Interviewer: How does a small helical protein hold on to a helical surface where greasy patches sit beside arginines, histidines and glutamines? The target is the flagellar protein FliJ from Comamonadaceae, and the binder is a 70-residue minibinder.

Target sequence: MTAHKSILLAIDLAAAQREQAQAQLQKARQTDAHAQGQMQQLQDYLQETEQRWMKGAQASTSPELLHHHYQFTTRLNQAMALQSGVLQGSRARVEAAQQHLLSVEIRLASFKKLLANRRATQVDIERRREQRQTDEFANLQTQRRQRIQAENGL
Starting binder sequence: MEEMNKVVIEALEDLVEYGSKLLDIEDLEAAYRFFKKRYESNPYLSPEDAKEMKKLLKKLKKNIEEKKKQ

Structure prediction before any mutation:
């Protein structure tokens, strides 16, 4: 009982750490999904705008419209480049949270295996002690009988 | 992400200022949908940036409605 208290405490601590790691991973995934959605919005709109522009340019286009459209798409391309950096960061945070969760799960499993091994050893120790006590009692009874028989044959 | 939001706001400012002169109604409405969706789906927008985007979206909507009356 006393020998198992520290392992049980380690299991409780590791289980709490696993819950924290799971929550952190969920938060990281939510942030990453948001960043992916923001990138998709930019990509979809830029593609749509470029298609509309090319159709209009074939018909007739003033130099002023061409210049303004170019400036507008340049700003959106800048936003897309910045969003790509945000997405790379959020993906890295998901990966780090995944690795952290894995490490905590491995440690928890190791503590559980250690507990199981110590419980099995304790059962073996008790079984062997009981067998020795049984053998010792039988041996004492045999020695007592042999002693009595030796004295009577005298 | 704060810098990206500012670049998006600058693009919306340009659209409000020059868009009615240079884009037809269909293109203006497509831009309005894009910026409105981005405003609605971005929980990381600062209170100051959110107020500015809301103001600019109102102006863009007004500009579109005025262009439809012409």
């Amino acid at each position: 009982m006393t020998a198992h208290k520290s392992i049980l405490l380690a299991i409780d601590l590791a289980a709490a750490q696993r819950e924290q790691a799971q929550a952190q991973l969920q938060k990281a995934r939510q942030t990453d999904a948001h960043a992916q959605g923001q990138m998709q919005q930019l990509q979809d709109y830029l593609q749509e705008t470029e298609q509309r522009w090319m159709k209009g340019a074939q018909a007739s286009t003033s130099p002023e419209l061409l210049h303004h459209h170019y400036q507008f798409t340049t700003r959106l391309n800048q936003a897309m480049a910045l969003q790509s950096g945000v997405l790379q960061g959020s993906r890295a945070r998901v990966e780090a949270a995944q690795q952290h969760l894995l490490s905590v799960e491995i440690r928890l499993a190791s503590f559980k295996k250690l507990l199981a091994n110590r419980r099995a050893t304790q059962v073996d120790i008790e079984r062997r002690r009981e067998q020795r006590q049984t053998d010792e009692f039988a041996n004492l009874q045999t020695q007592r009988r042999q002693r009595i028989q030796a004295e009577n044959g005298l | 992400m704060e810098e990206m939001n500012k670049v998006v706001i600058e693009a919306l400012e340009d659209l409000v200022e020059y868009g009615s002169k240079l884009l037809d109604i269909e293109d203006l409405e497509a831009a309005y949908r894009f910026f409105k969706k981005r405003y609605e789906s971005n929980p990381y927008l600062s209170p100051e940036d959110a107020k500015e985007m809301k103001k600019l979206l109102k102006k863009l909507k007004k500009n579109i409605e005025e262009k439809k009356k012409q």

Designer: The binder has to cover the greasy patches and also give the charged and polar groups suitable partners. At the start, its helix 1 lies along target residues Leu65 to Val86, with Glu10 and Asp14 both forming salt bridges to the target's Arg75. Its helix 2 runs along His34 to Arg52, with Phe34 against the target's Gln41, Leu42 and Tyr45. Every structure here is a computed model, and every verdict on binding comes from scoring the modelled interface, not from an experiment.

Interviewer: The first candidate carries two mutations, Val7 to Trp in helix 1 and Ala30 to Phe in helix 2. How does it fare?

Designer: It is predicted to bind far worse than the starting design, which stays the incumbent. Val7 packs against the target's Arg75, Gln78 and Ala79, while Ala30 only grazes Tyr45, Glu48 and Arg52. With both changed, the model finds no placement it trusts. Two much larger aromatic side chains may not fit, but the pair can't be separated.

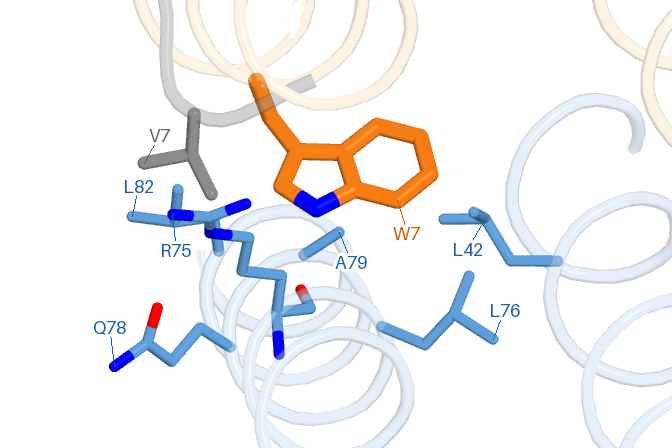
Val7 to Trp on the binder, old side chain gray and new one orange, with target residues including Arg75, Gln78 and Ala79 in blue. Each close-up shows one of several predicted models, with close polar atoms joined by dashes; a bond that most other predictions lack is treated as absent in the text.

Interviewer: Next is a single mutation in helix 2, Ala31 to Val.

Designer: This one is predicted to diminish binding severely, so the incumbent stands. Ala31 sits against the target's Tyr45. Valine is only a little larger and just as greasy, yet the confident pose disappears. Lack of room beside Tyr45 is a plausible reason, though with no reliable pose to inspect it remains an inference.

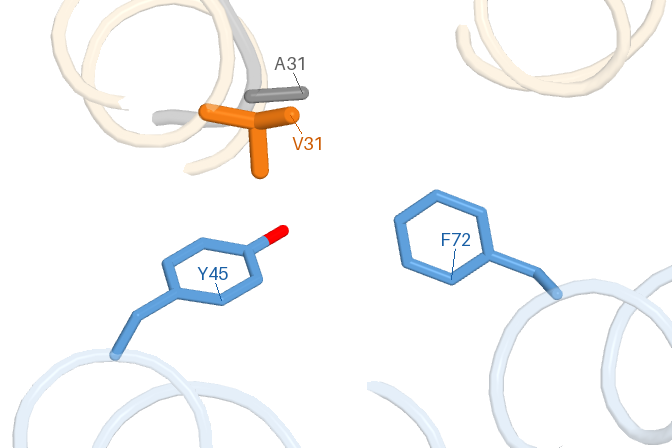
Ala31 to Val on the binder, shown with target residues Tyr45 and Phe72.

Interviewer: Then Val8 to Pro in helix 1, together with Ala30 to Ser in helix 2?

Designer: Binding is predicted to be far weaker, and the incumbent is unchanged. Neither original residue does much at the interface: Val8 lightly meets the target's Ala79, and Ala30 lies at the edge of Tyr45, Glu48 and Arg52. The new model settles on no dependable arrangement. Proline tends to disrupt helices, which makes it the likelier culprit, but the serine isn't tested alone here.

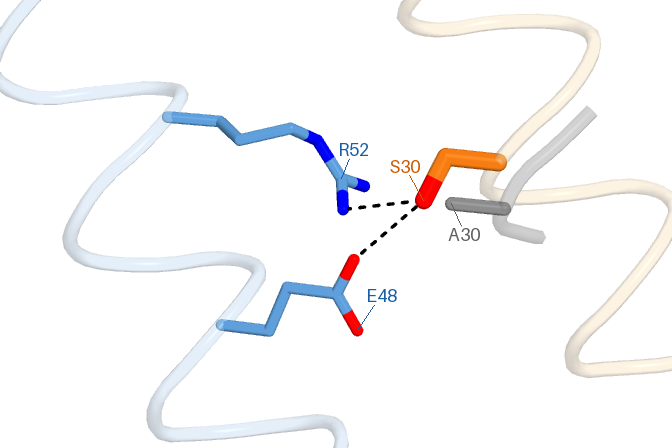
Ala30 to Ser on the binder, shown with target residues Glu48 and Arg52.

Interviewer: What about Phe34 to Gln, in helix 2?

Designer: That candidate is predicted to bind much more weakly than the incumbent, which holds its place. Phe34 covers the target's Gln41, Leu42 and Tyr45. With glutamine there, the docking is no longer predicted with confidence. The likely reason is that a polar side chain replaces a greasy aromatic one beside Leu42 and Tyr45.

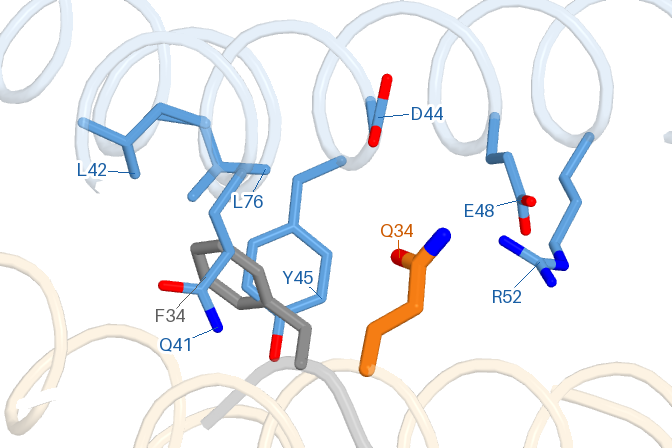
Phe34 to Gln on the binder, shown with target residues including Gln41, Leu42 and Tyr45.

Interviewer: Lys37 to Arg, a little further along helix 2?

Designer: There is essentially no predicted change, so the incumbent is kept. Lysine and arginine are both long and positively charged, and each packs against the target's Gln41. Elsewhere, Leu22 and Leu23 pick up contact with the target's Trp53, while Glu26 loses its salt bridge to Arg52. Those shifts may simply offset one another.

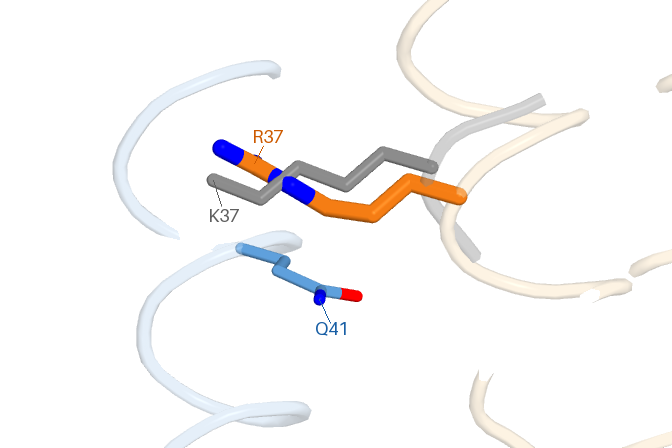
Lys37 to Arg on the binder, shown with the target's Gln41.

Interviewer: Back to position 34, now with Phe34 to His.

Designer: Again the candidate is predicted to bind far worse, and the incumbent remains. Histidine keeps a ring but is smaller and more polar than phenylalanine. The packing on Gln41, Leu42 and Tyr45 can't be traced, because the model gives no trustworthy pose. Since glutamine has the same effect, the position seems to need greasy character, and a ring alone isn't enough.

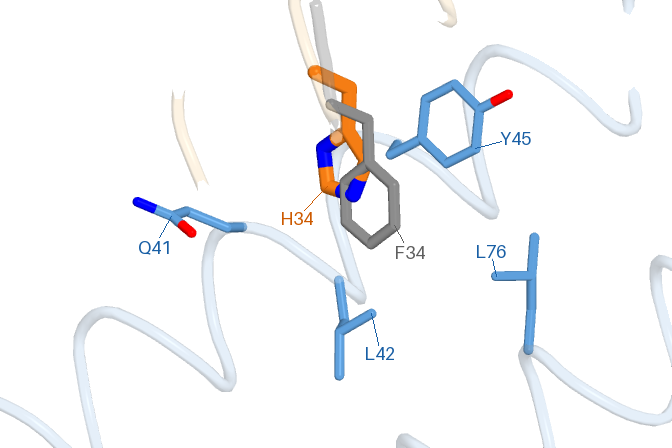
Phe34 to His on the binder, shown with target residues including Gln41, Leu42 and Tyr45.

Interviewer: The next candidate combines Met4 to Leu and Glu10 to Trp in helix 1 with Ala31 to Leu in helix 2.

Designer: It is predicted to bind far more weakly, leaving the incumbent in place. In the incumbent, Met4 packs on the target's Ala79, Leu82 and Gln83, Glu10 pairs with Arg75, and Ala31 touches Tyr45. No confident complex survives the three changes. Ala31 to Val fails alone, so an even larger leucine there is a likely contributor, but the blame can't be divided.

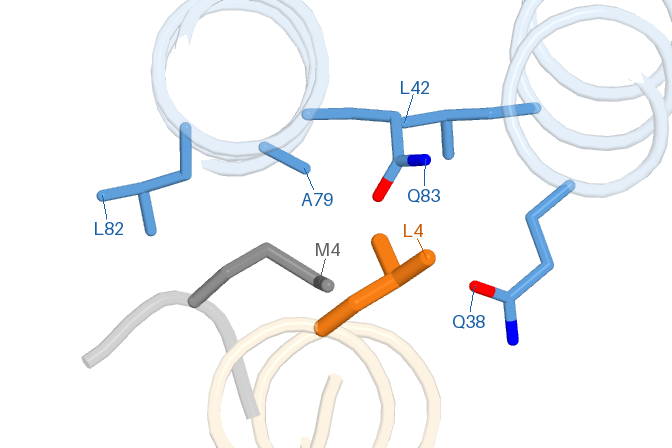
Met4 to Leu on the binder, shown with target residues including Ala79, Leu82 and Gln83.

Interviewer: And Glu10 to Ala by itself?

Designer: Predicted binding is about the same, and the incumbent stays. Glutamate packs on the target's Arg75 and forms a salt bridge with it; alanine keeps some packing but has no charge to offer. Asp14 still pairs with Arg75, which may explain why the loss costs so little.

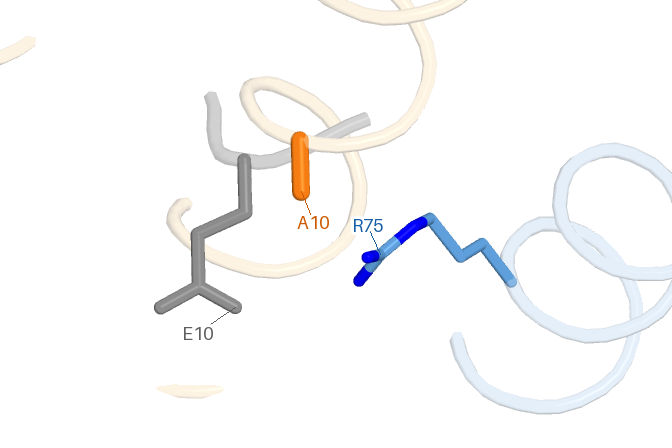
Glu10 to Ala on the binder, shown with the target's Arg75.

Interviewer: Now Leu22 to Ile near the end of helix 1, with Tyr44 to Lys in the loop after helix 2.

Designer: This pair is predicted to bind worse, so it isn't carried forward. Leu22 packs on the target's Leu65 and His68, whereas Ile22 ends up against Trp53 and Gly56. Tyr44 has a hydrogen bond to Thr31 and packs on His34; Lys44 has no steady contact at all. Losing an aromatic, hydrogen-bonding side chain may hurt, but the two changes arrive together.

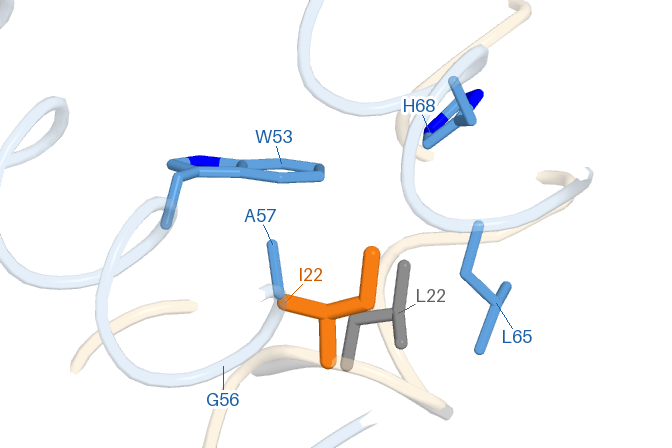
Leu22 to Ile, with the old binder laid onto the new pose and target residues including Trp53, Gly56, Leu65 and His68.

Interviewer: Three mutations next: Val7 to Thr and Lys21 to Gln in helix 1, and Ser41 to Thr in helix 2.

Designer: The trio is predicted to bind better and becomes the new incumbent. Thr7 keeps Val7's contacts with the target's Arg75, Gln78 and Ala79. Gln21 packs on Leu65, where Lys21 had no steady contact. Thr41 keeps the hydrogen bond to Gln41, though the one from its backbone to His34 is lost. Thr7 being close to valine in size fits the preserved packing, but the gain belongs to the three together.

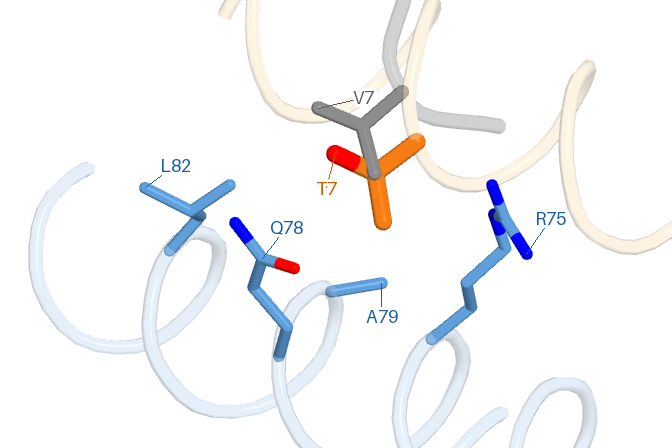
Val7 to Thr on the binder, shown with target residues Arg75, Gln78, Ala79 and Leu82.

Interviewer: Building on that, Asp14 to Glu in helix 1 and Asp27 to Leu in helix 2?

Designer: Binding is predicted to be far worse, and the incumbent holds. Asp14 forms a salt bridge with the target's Arg75, and Asp27 forms one with Arg52. Glu14 keeps the charge, but Leu27 gives it up beside an arginine, which may matter more. No firm pose emerges, so that ranking of the two is only a suspicion.

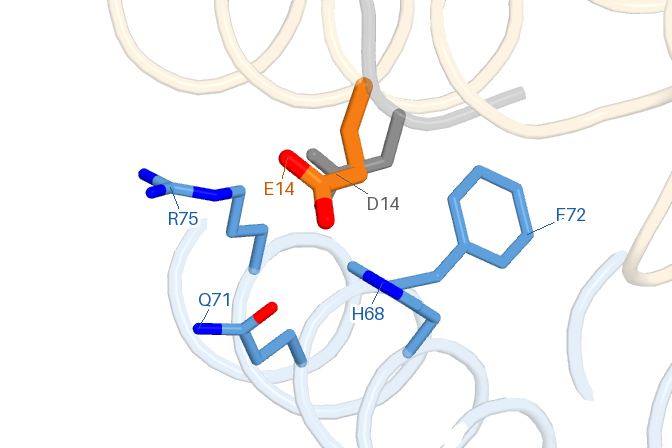
Asp14 to Glu on the binder, shown with target residues His68, Gln71, Phe72 and Arg75.

Interviewer: Then Glu3 to Asp and Ala11 to Pro in helix 1, with Arg38 to Tyr in helix 2.

Designer: The prediction is a large loss of binding, and the incumbent is retained. Glu3 packs on the target's Leu82, and Ala11 on Phe72, Arg75 and Leu76. Arg38 packs on Gln38 and Leu42 and hydrogen-bonds to Gln38's backbone. After the changes, the model can't place the binder with confidence. A proline inside helix 1 is a reasonable suspect, which leaves the tyrosine unjudged.

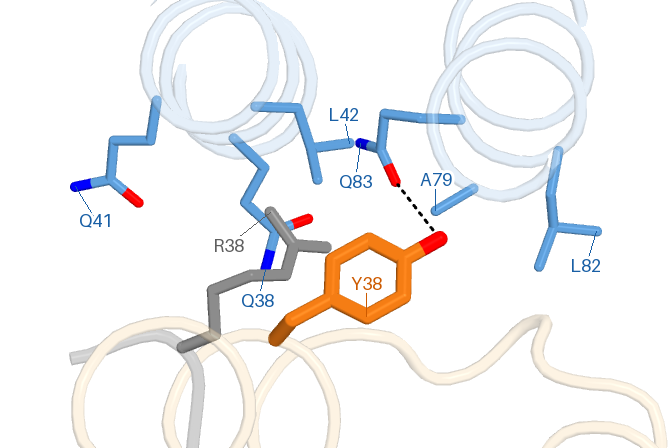
Arg38 to Tyr on the binder, shown with target residues including Gln38, Gln41 and Leu42.

Interviewer: Leu57 to Ile, in helix 3?

Designer: This mutation is predicted to boost binding, and its candidate becomes the incumbent. Position 57 has no steady contact with the target before or after. Elsewhere, Leu22 gains packing on the target's Glu64, Leu23 on His68 and Glu26 on Arg52, while Glu10 and Tyr18 lose some packing. The effect must be indirect, and the contacts don't explain it.

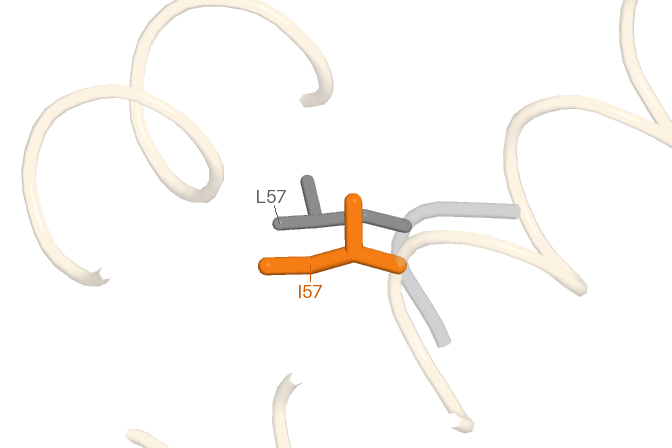
Leu57 to Ile in the binder's helix 3, with no target residue close enough to be drawn.

Interviewer: Next, Arg38 to Phe in helix 2 and Pro43 to Lys in the following loop.

Designer: Together they are predicted to bind more tightly, so this candidate is the new incumbent. Arg38 gives up its hydrogen bonds to the target's Gln38 and its packing on Leu42; Phe38 makes only light contact with Gln38 and Gln41. Lys43 still packs on His34 and adds a hydrogen bond from its own backbone. That added bond may help, but neither mutation is tested alone.

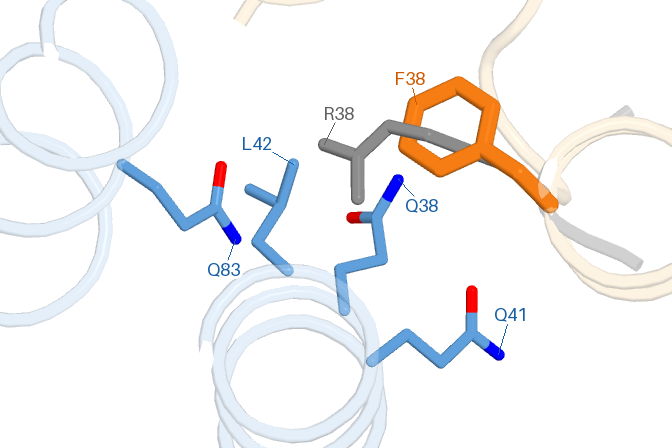
Arg38 to Phe on the binder, shown with target residues Gln38, Gln41, Leu42 and Gln83.

Interviewer: Glu3 to Asp returns, this time with Ala30 to Met in helix 2.

Designer: No real change is predicted, so the incumbent stays. Asp3 only skims the target's Leu82, where Glu3 packs properly. Met30 reaches much further than alanine, packing on Tyr45, Glu48, Thr49 and Arg52. The weaker contact at one end may cancel the added one at the other.

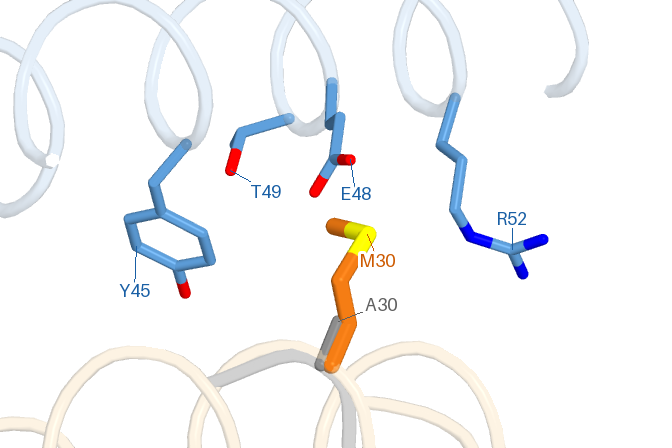
Ala30 to Met on the binder, shown with target residues Tyr45, Glu48, Thr49 and Arg52.

Interviewer: What if Glu3 to Asp is joined by Ala30 to Arg and Phe38 to Asp?

Designer: That combination is predicted to bind worse than the incumbent, which remains. Asp3 again has only faint contact with Leu82. Arg30 forms a salt bridge with the target's Glu48, but it also sits near Arg52, and like charges repel. Asp38 keeps a light touch on Gln38 and loses Gln41. The repulsion may offset the new salt bridge, though the three effects can't be told apart.

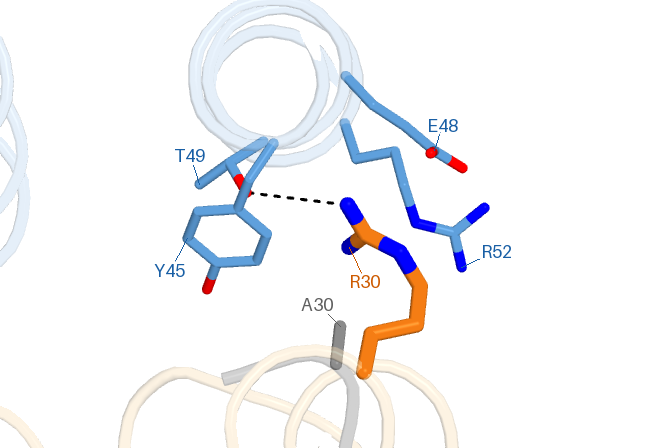
Ala30 to Arg on the binder, shown with target residues Tyr45, Glu48, Thr49 and Arg52.

Interviewer: And Ala11 to Ile with Gly19 to Val in helix 1, plus Ala30 to Thr in helix 2?

Designer: Binding is predicted to drop sharply, and the incumbent is untouched. Here a pose does form, but it is shifted. Ile11 leaves the target's Phe72 for Gln78, Ala79 and Leu82; Val19 packs on Phe72; Thr30 packs on Tyr45 and Glu48. Meanwhile Glu3 loses Leu82, and Met4 loses Ala79 and Gln83. Bulkier side chains in helix 1 may push it out of place, but no single mutation can be blamed.

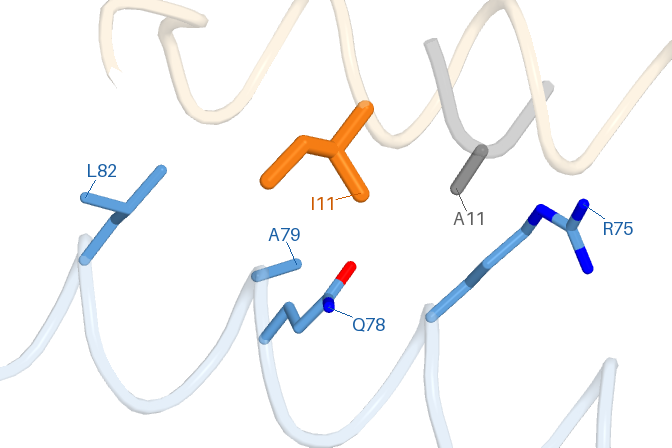
Ala11 to Ile, with the old binder laid onto the new pose and target residues Arg75, Gln78, Ala79 and Leu82.

Interviewer: Which design finishes as the best?

Designer: It is the candidate that brought in Phe38 and Lys43, which also carries Thr7, Gln21, Thr41 and Ile57. It is predicted to bind far better than the starting design, with a confident modelled interface.

Final binder sequence: MEEMNKTVIEALEDLVEYGSQLLDIEDLEAAYRFFKKFYETNKYLSPEDAKEMKKLIKKLKKNIEEKKKQ

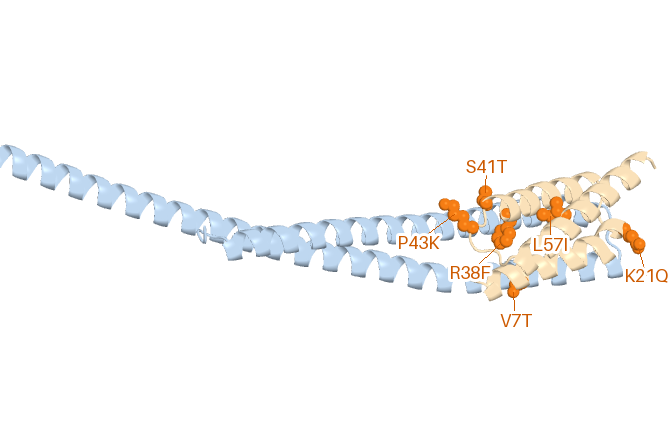
The whole final complex, target pale blue and binder pale orange, with the side chains that differ from the start as orange spheres.

Interviewer: So what does this target want from a binder?

Designer: The predictions favor a greasy aromatic at position 34, over the target's Leu42 and Tyr45; glutamine and histidine both fail there on their own. They favor a small alanine at 31, since valine alone is too much. On helix 1, Met4 and Leu22 supply greasy packing, and threonine serves well at 7 as part of a winning trio.

For charge, acidic residues suit the arginines: Asp14 facing Arg75 and Asp27 facing Arg52. Glu10 looks dispensable while Asp14 is present. Near His34, the best model has backbone hydrogen bonds from Thr41 and Lys43, with Tyr44 packing alongside.

What to avoid is less certain where mutations came together. Proline within helix 1 appears only in candidates that fare badly. Larger residues at 11 look risky, and none of the five replacements tried at 30 belongs to an improved candidate. At 38, phenylalanine is part of a gain, but its contacts are too slight to say why. And Ile57 is a reminder that a residue away from the interface can still shift the prediction.